What does a binder meet on this helical surface? Above all, a phenylalanine. It lies exposed among helices that also offer small alanines and threonines, along with acidic residues and an arginine. The target is an Hpt domain-containing protein from Xylella fastidiosa, and the binder is a nanobody, a single antibody domain that grips mainly through three loops, CDR1 to CDR3. Every structure and every outcome here comes from a structure prediction model; no assay has measured any of this binding.

Target sequence: MFKGDAAKLVTQLQESVARQQANLLSQAADTLKSSSANVGALALSDAARRIESAAHSGDTKLADTMVALLFTEYERVKSAWGLKIAHRSSTE

Starting nanobody sequence: QVQLQESGGGLVQAGGSLRLSCAASGNISSLYLLGWYRQAPGKEREFVAAITYRGNAGYADSVKGRFTISRDNAKNTVYLQMNSLKPEDTAVYYCASLIGDYWGQGTQVTVSS

Predicted starting complex, target first:
């Protein structure tokens, strides 16, 4: 659930930055911030919070800078879940 | 819709350098965030670096300070400059468009000790 939802939110976030759509960016960042915090991915949640803040101020250049950081954190989370999921299903 | 073609892989001694290239084509949204991943034998594919259209980059901890991602938007080409290579860097390196989940065929990098 979170993995699929997070991938969609990261895609929406990146598209919103690329298209300079501050409202959509803020909405995706806010949702990702909360979803990440709920599963304990705190560095990802903080990166999303920073993008949400940049979107509210209309600072799309700052938001672009933070996209690289957010994506790096998302990749760390994705890798950690892949390992955990694989180990739970390792008998297959 | 998106096409990615890597080049520049090869065999290099530890401590050496290589520069990978990725020729990309596609719409601007799909090419906004481009990156490099790698997969060593018996391991899962891992993130190496990504770069936004505006040139802002992020790196995996294992390559920070040694690898530099860059892009030339006029040529739609992304580069990975790999310095201070270690045997642990041996892998197939893939170029990727991170919106839309598009991947190249990969280029082999082998670092001998």
């Amino acid at each position: 659930m979170f993995k699929g939802d997070a991938a969609k939110l990261v895609t929406q976030l990146q598209e919103s930055v690329a298209r300079q759509q501050a409202n959509l960016l803020s909405q995706a960042a806010d949702t990702l911030k909360s979803s990440s915090a709920n599963v304990g991915a705190l560095a990802l949640s903080d990166a999303a919070r920073r993008i949400e803040s940049a979107a509210h101020s209309g600072d799309t250049k700052l938001a672009d800078t933070m996209v690289a950081l957010l994506f790096t954190e998302y990749e760390r989370v994705k890798s950690a879940w892949g390992l955990k999921i694989a180990h739970r299903s390792s008998t297959e | 819709q998106v096409q990615l073609q890597e080049s520049g892989g090869g065999l290099v001694q530890a401590g050496g350098s290589l520069r990978l290239s990725c020729a990309a084509s596609g719409n601007i949204s799909s090419l906004y965030l481009l990156g490099w991943y790698r997969q060593a034998p018996g391991k899962e594919r891992e993130f190496v670096a990504a770069i936004t259209y505006r040139g802002n980059a992020g790196y995996a901890d294992s390559v920070k300070g040694r690898f530099t991602i860059s892009r030339d938007n006029a040529k739609n080409t992304v580069y990975l400059q790999m310095n201070s290579l270690k045997p642990e860097d041996t892998a197939v390196y893939y170029c990727a468009s991170l919106i839309g989940d598009y991947w190249g065929q990969g280029t082999q990098v082998t670092v001998s000790s």

Residues are numbered sequentially along each chain, not by an antibody scheme.

How does the starting nanobody sit in the model? Its Leu33, Phe47, Ala50 and Leu98 surround target Phe71. Tyr32, Thr52 and Asn56 hydrogen-bond to target Asp64, while Tyr37 does so to target Glu75. Asp61 forms a salt bridge with target Arg76, and Ile99 lies against target Gln14 and Glu15. This is the first parent sequence, the design each variant is compared with until a better one replaces it.

## Positions 33 and 58: serine and tryptophan

If p.Leu33Ser and p.Gly58Trp were made together, would binding to the target suffer?

Prediction: Yes, binding would suffer badly, and the parent sequence stays. In the parent, CDR1 Leu33 rests on target Gln14 and Phe71, and CDR2 Gly58 only grazes target Ala68 and Thr72. With both swaps, the model finds no reliable placement. Serine offers little greasy surface to Phe71 and tryptophan is very bulky, so either could plausibly be at fault; the pair cannot say which.

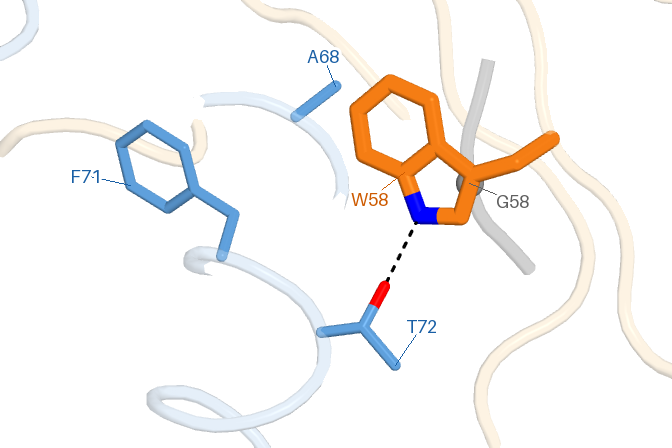
In this close-up of p.Gly58Trp, the old side chain is gray, the new one orange, and target Ala68, Phe71 and Thr72 are blue. These views use one predicted model apiece and draw its polar contacts as dashes; the text follows the consensus of the predictions, so the two can differ.

## Position 52: histidine

Hypothetically, would p.Thr52His make this binder worse at binding the target or better?

Prediction: Much worse, so the swap is dropped. Thr52, in CDR2, hydrogen-bonds to target Asp64 and also touches target Val67. Once histidine replaces it, the predicted complex loses its definition. Histidine is polar too, so its larger ring is the likelier problem.

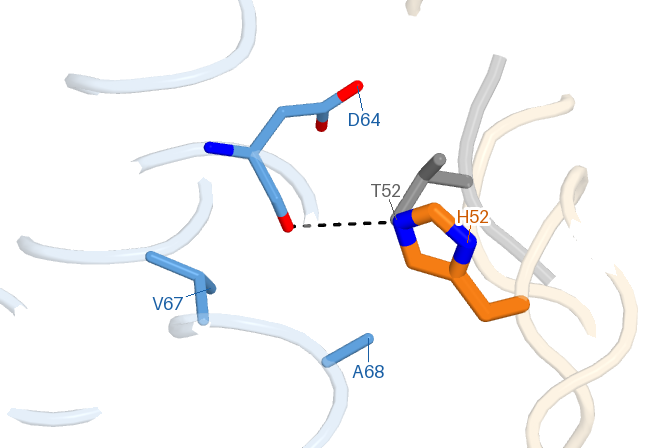
Close-up of p.Thr52His with target Asp64, Val67 and Ala68.

## Positions 58 and 99: two serines

Rate p.Gly58Ser with p.Ile99Ser as a modification to the binder's binding.

Prediction: Neutral, most likely; the parent sequence is unchanged. Ser58 now sits against target Ala68 and hydrogen-bonds to target Thr72. In CDR3, Ile99 gives up its contact with target Glu15, while Ser99 keeps Gln14 and hydrogen-bonds to it through its own backbone. Thr52 also gains contact with Ala68. New polar contacts may offset the lost greasy surface, though the two swaps are not separated.

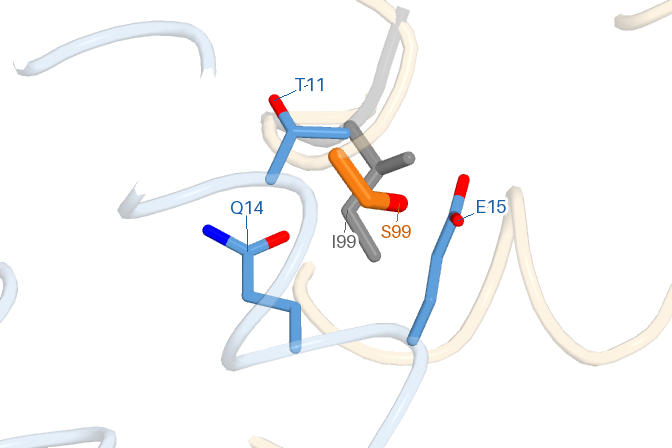
Close-up of p.Ile99Ser with target Thr11, Gln14 and Glu15.

## Position 54: glycine

If p.Arg54Gly were made, would binding to the target suffer?

Prediction: No, it would hold about steady, and the parent sequence remains. Arg54, in CDR2, lies against target Asp64; Gly54 scarcely reaches it, while neighboring Thr52 picks up target Ala68. Arginine's positive charge should suit an aspartate, yet losing it costs little here, perhaps because other binder residues also contact Asp64.

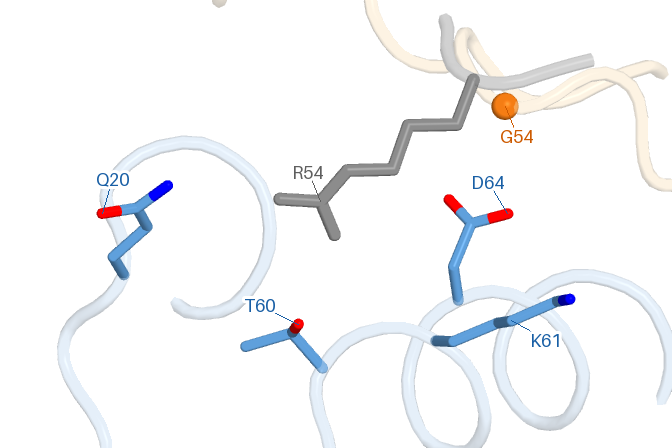
Close-up of p.Arg54Gly with target Gln20, Thr60, Lys61 and Asp64.

## Position 52: serine

Hypothetically, would p.Thr52Ser make this binder worse at binding the target or better?

Prediction: Neither better nor worse, to any clear degree, so threonine stays in the parent sequence. Thr52's hydrogen bond to target Asp64 and its contact with target Val67 both disappear, leaving Ser52 just brushing target Ala68. Serine is small and polar like threonine, which may be why the site tolerates it even without that bond.

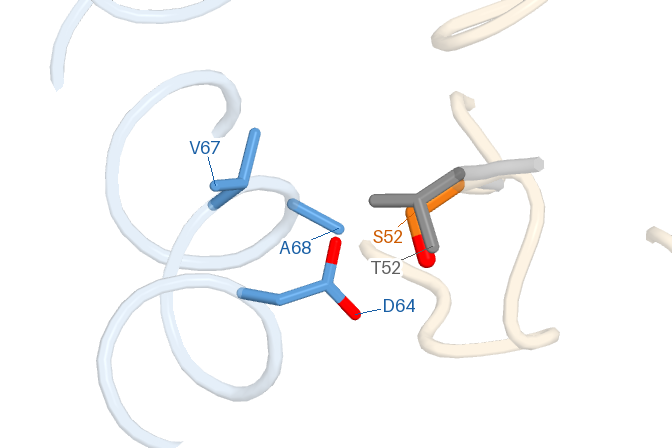
Close-up of p.Thr52Ser with target Asp64, Val67 and Ala68.

## Positions 53 and 99: arginine and leucine

Rate p.Tyr53Arg with p.Ile99Leu as a modification to the binder's binding.

Prediction: Beneficial, most likely. Both swaps are carried forward into a new parent sequence. CDR2 residue 53 has no lasting target contact before or after. At position 99, isoleucine's contacts with target Gln14 and Glu15 give way to leucine's contact with target Thr11. Leucine keeps the size and greasiness but changes the shape, which may help the fit; the variant does not show which swap earns the gain.

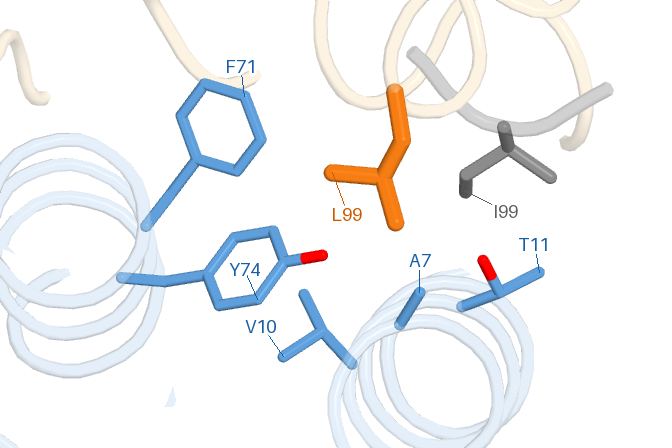
Close-up of p.Ile99Leu, with the old binder laid onto the new pose and target Ala7, Val10, Thr11, Phe71 and Tyr74 drawn.

## Positions 28, 52 and 54: threonine, asparagine and glycine

If p.Ile28Thr, p.Thr52Asn and p.Arg54Gly were made together, would binding to the target suffer?

Prediction: No, binding would actually improve, and all three swaps join the parent sequence. CDR1 residue 28 touches nothing on the target in either version. Thr52 already bonds to target Asp64; Asn52 bonds to both its side chain and its backbone, but gives up Val67 and Ala68. Arg54 loses a hydrogen bond to target Thr60 and its contact with Asp64 on becoming glycine. Nearby, Leu33 trades target Gln14 for Ala68, and Ala50 leaves Phe71. Asparagine's added hydrogen bonding is a reasonable explanation, but the three swaps are not isolated.

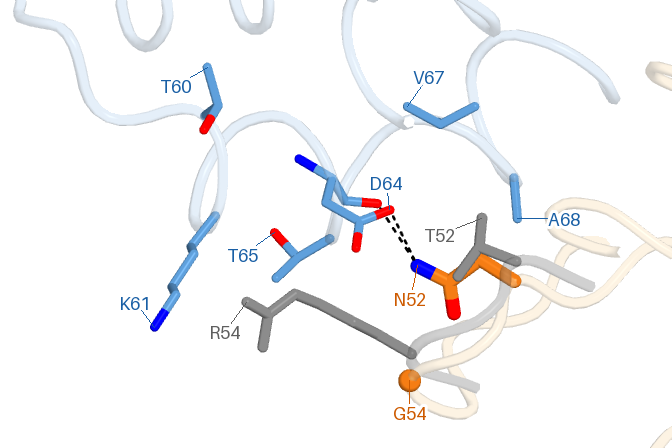
Close-up of p.Thr52Asn and p.Arg54Gly with target Thr60, Lys61, Asp64, Thr65, Val67 and Ala68.

## Position 58: asparagine

Hypothetically, would p.Gly58Asn make this binder worse at binding the target or better?

Prediction: Much worse; glycine is kept. Gly58 makes only glancing contact with target Ala68 and Thr72, and with asparagine there the model cannot settle the complex. This single swap points to position 58 itself. Limited room is a likely reason, since asparagine is considerably larger than glycine.

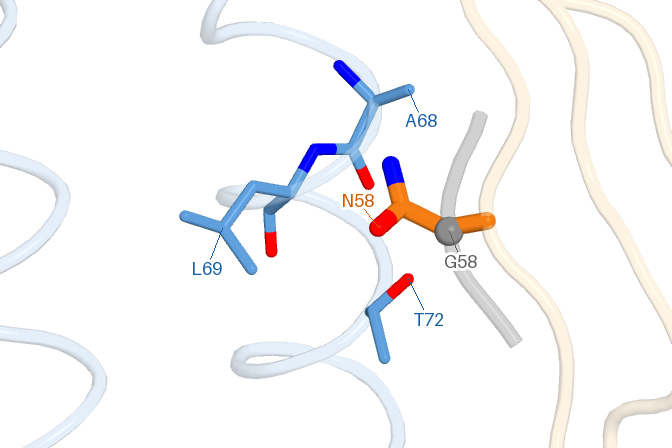
Close-up of p.Gly58Asn with target Ala68, Leu69 and Thr72.

## Positions 58, 98 and 99: proline and two glutamates

Rate p.Gly58Pro, p.Leu98Glu and p.Leu99Glu together as a modification to the binder's binding.

Prediction: Very harmful, most likely, and none of the three is kept. In the parent sequence, CDR3 Leu98 covers target Phe71 and Leu99 lies against target Gln14 and Glu15. The variant yields no dependable pose. Glutamate puts charge beside a greasy ring at 98 and like charge near Glu15 at 99, both unfavorable in principle, but proline at 58 could also contribute.

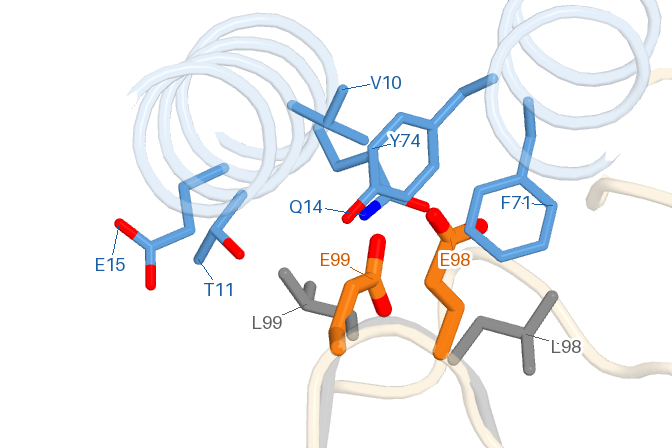
Close-up of p.Leu98Glu and p.Leu99Glu, with the variant laid onto the earlier design's pose and target Val10, Thr11, Gln14, Glu15, Phe71 and Tyr74 drawn.

## Position 34: methionine

If p.Leu34Met were made, would binding to the target suffer?

Prediction: No, binding would actually improve, and methionine enters the parent sequence. Residue 34, at the end of CDR1, has no lasting target contact as leucine or as methionine. The contacts therefore do not explain the gain. Both side chains are greasy, so a subtle effect within the nanobody is possible but not shown.

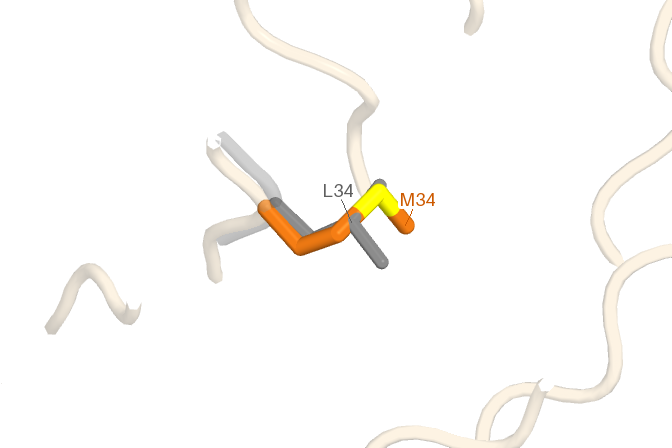
Close-up of p.Leu34Met, where no target residue is close enough to be drawn.

## Position 52: leucine

Hypothetically, would p.Asn52Leu make this binder worse at binding the target or better?

Prediction: Much worse, so asparagine stays. Asn52 hydrogen-bonds to the backbone of target Asp64 in the parent sequence; with leucine, no trustworthy interface emerges. Leucine's side chain cannot hydrogen-bond and places a greasy group beside an acid, a likely mismatch.

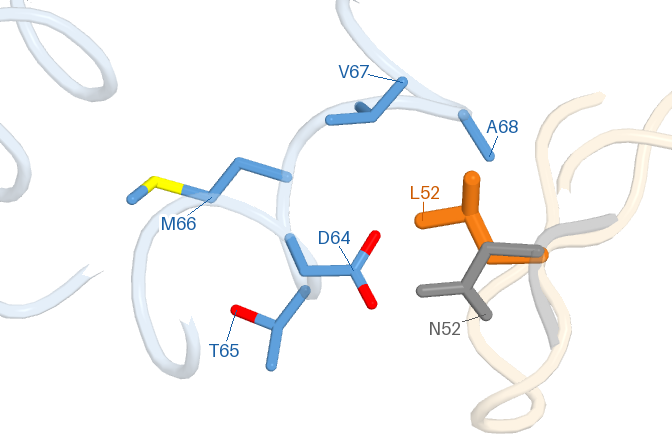
Close-up of p.Asn52Leu, with the variant laid onto the earlier design's pose and target Asp64, Thr65, Met66, Val67 and Ala68 drawn.

## Positions 32 and 59: histidine and phenylalanine

Rate p.Tyr32His with p.Tyr59Phe as a modification to the binder's binding.

Prediction: Neutral, most likely; neither swap is carried forward. CDR1 residue 32 rests on target Ala18 as tyrosine or histidine, and CDR2 residue 59 skims target Thr72 as tyrosine or phenylalanine. All four side chains are aromatic, which fits the unchanged contacts.

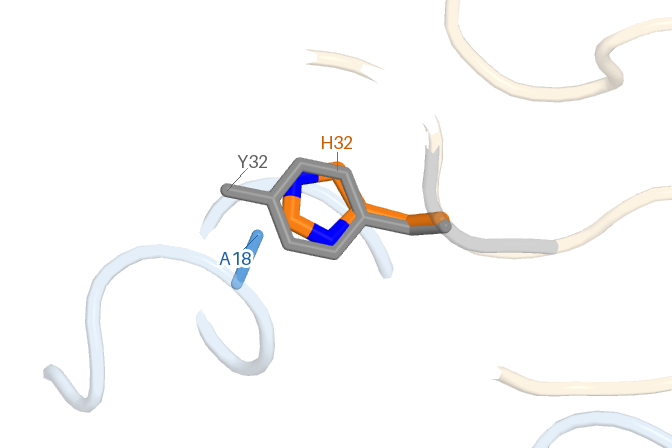
Close-up of p.Tyr32His with target Ala18.

## Positions 52 and 58: histidine and serine

If p.Asn52His and p.Gly58Ser were made together, would binding to the target suffer?

Prediction: Yes, binding would suffer heavily, and the parent sequence stands. Asn52's bond to the backbone of target Asp64 and Gly58's light touch on target Ala68 and Thr72 are replaced by an unresolved pose. Histidine's bulk at 52 is a plausible cause, though serine's share is not isolated.

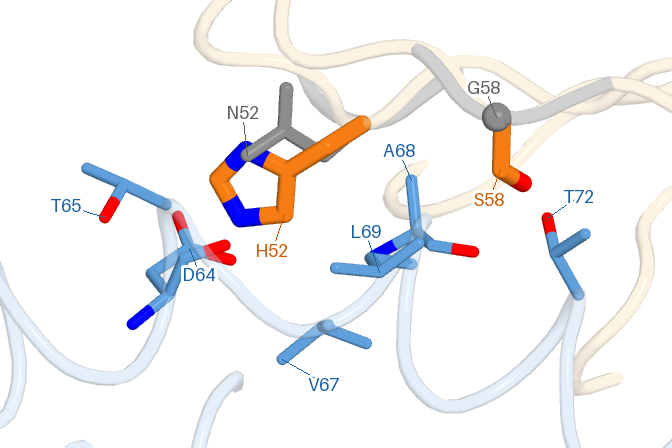
Close-up of p.Asn52His and p.Gly58Ser, with the variant laid onto the earlier design's pose and target Asp64, Thr65, Val67, Ala68, Leu69 and Thr72 drawn.

## Position 99: phenylalanine

Hypothetically, would p.Leu99Phe make this binder worse at binding the target or better?

Prediction: Worse, and leucine is retained. Leu99 lies against target Gln14 and Glu15; Phe99 keeps Gln14, loses Glu15 and reaches Thr11. Phenylalanine is greasy too, so its greater bulk may be what fits less well.

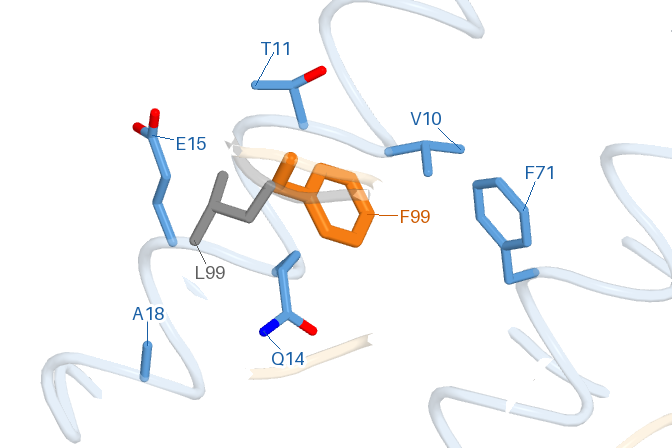
Close-up of p.Leu99Phe with target Val10, Thr11, Gln14, Glu15, Ala18 and Phe71.

## Position 51: proline

Rate p.Ile51Pro as a modification to the binder's binding.

Prediction: Very harmful, most likely; the swap is rejected. CDR2 Ile51 has only marginal contact with target Ala68, so lost contact alone hardly accounts for the collapse of the predicted pose. Proline restricts the backbone, which may disturb the loop.

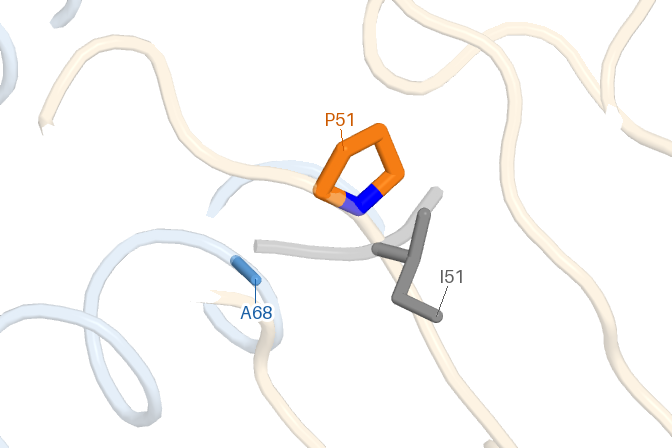
Close-up of p.Ile51Pro with target Ala68.

## Position 33: valine

If p.Leu33Val were made, would binding to the target suffer?

Prediction: Yes, binding would suffer greatly, so leucine remains. In the parent sequence, Leu33 touches target Val67, Ala68 and Phe71; Val33 touches only target Gln14. Valine is greasy but smaller, and probably fills this spot less well.

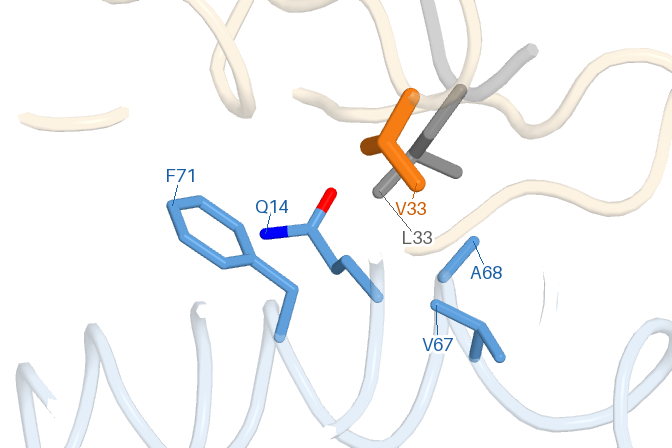
Close-up of p.Leu33Val with target Gln14, Val67, Ala68 and Phe71.

## Position 33: proline

Hypothetically, would p.Leu33Pro make this binder worse at binding the target or better?

Prediction: Much worse, and the parent sequence is unchanged. Leu33's contacts with target Val67, Ala68 and Phe71 have no reliable replacement, because the variant's pose is uncertain. Proline's rigid ring is a poor stand-in for leucine's flexible side chain.

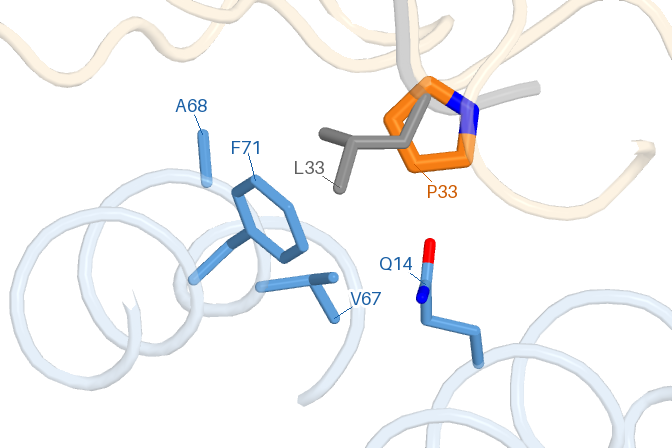
Close-up of p.Leu33Pro, with the variant laid onto the earlier design's pose and target Gln14, Val67, Ala68 and Phe71 drawn.

## Position 33: isoleucine

Rate p.Leu33Ile as a modification to the binder's binding.

Prediction: Very harmful, most likely; leucine stays. Ile33 keeps target Val67 and gains Gln14, but loses Ala68 and Phe71. Isoleucine matches leucine in size and greasiness, so side-chain shape appears to matter here.

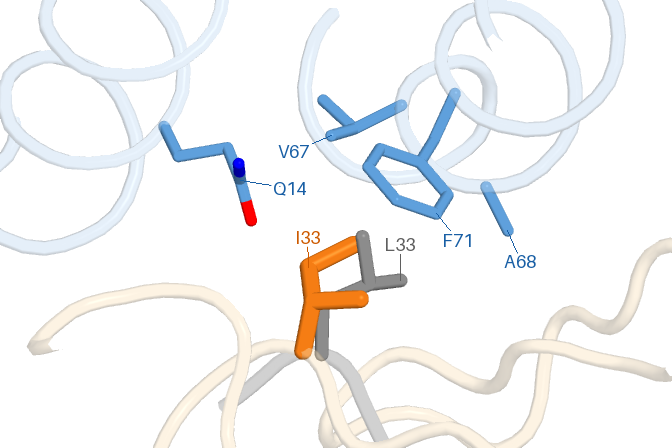
Close-up of p.Leu33Ile with target Gln14, Val67, Ala68 and Phe71.

## The overall best

Which design leads at the end? The parent sequence containing p.Leu34Met, together with the earlier swaps p.Ile28Thr, p.Thr52Asn, p.Tyr53Arg, p.Arg54Gly and p.Ile99Leu. It is predicted to bind far better than the starting nanobody, with a confidently modelled interface.

Final nanobody sequence: QVQLQESGGGLVQAGGSLRLSCAASGNTSSLYLMGWYRQAPGKEREFVAAINRGGNAGYADSVKGRFTISRDNAKNTVYLQMNSLKPEDTAVYYCASLLGDYWGQGTQVTVSS

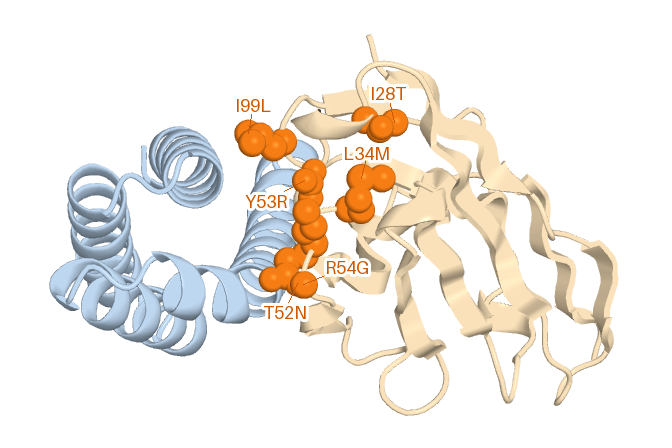
The whole final complex, with the target pale blue, the binder pale orange, and the side chains that differ from the start shown as orange spheres.

## What does this target want from a binder?

The predictions favor a greasy center around target Phe71. Leucine at 33 is the clearest requirement: valine, isoleucine and proline each fare far worse alone. Leu98 and Phe47 also cover Phe71, but neither is tested by itself. At 99, leucine is preferred to phenylalanine; serine is tolerated in a paired variant, and glutamate appears only in a failed triple.

Beside target Asp64, position 52 favors a small polar side chain. Asparagine arrives with a gain, though alongside other swaps, and serine holds level with threonine; histidine and leucine are best avoided. Position 58 favors glycine. Asparagine fails there alone, while serine has mixed results in pairs.

At the edge, Tyr37 bonds to target Glu75 and Asp61 pairs with target Arg76. Both look worth keeping, though neither is varied, and Lys64 sits near Arg76 with the same charge. Away from the contacts, proline at 51 is a predicted hazard, while methionine at 34 helps for reasons the interface does not reveal.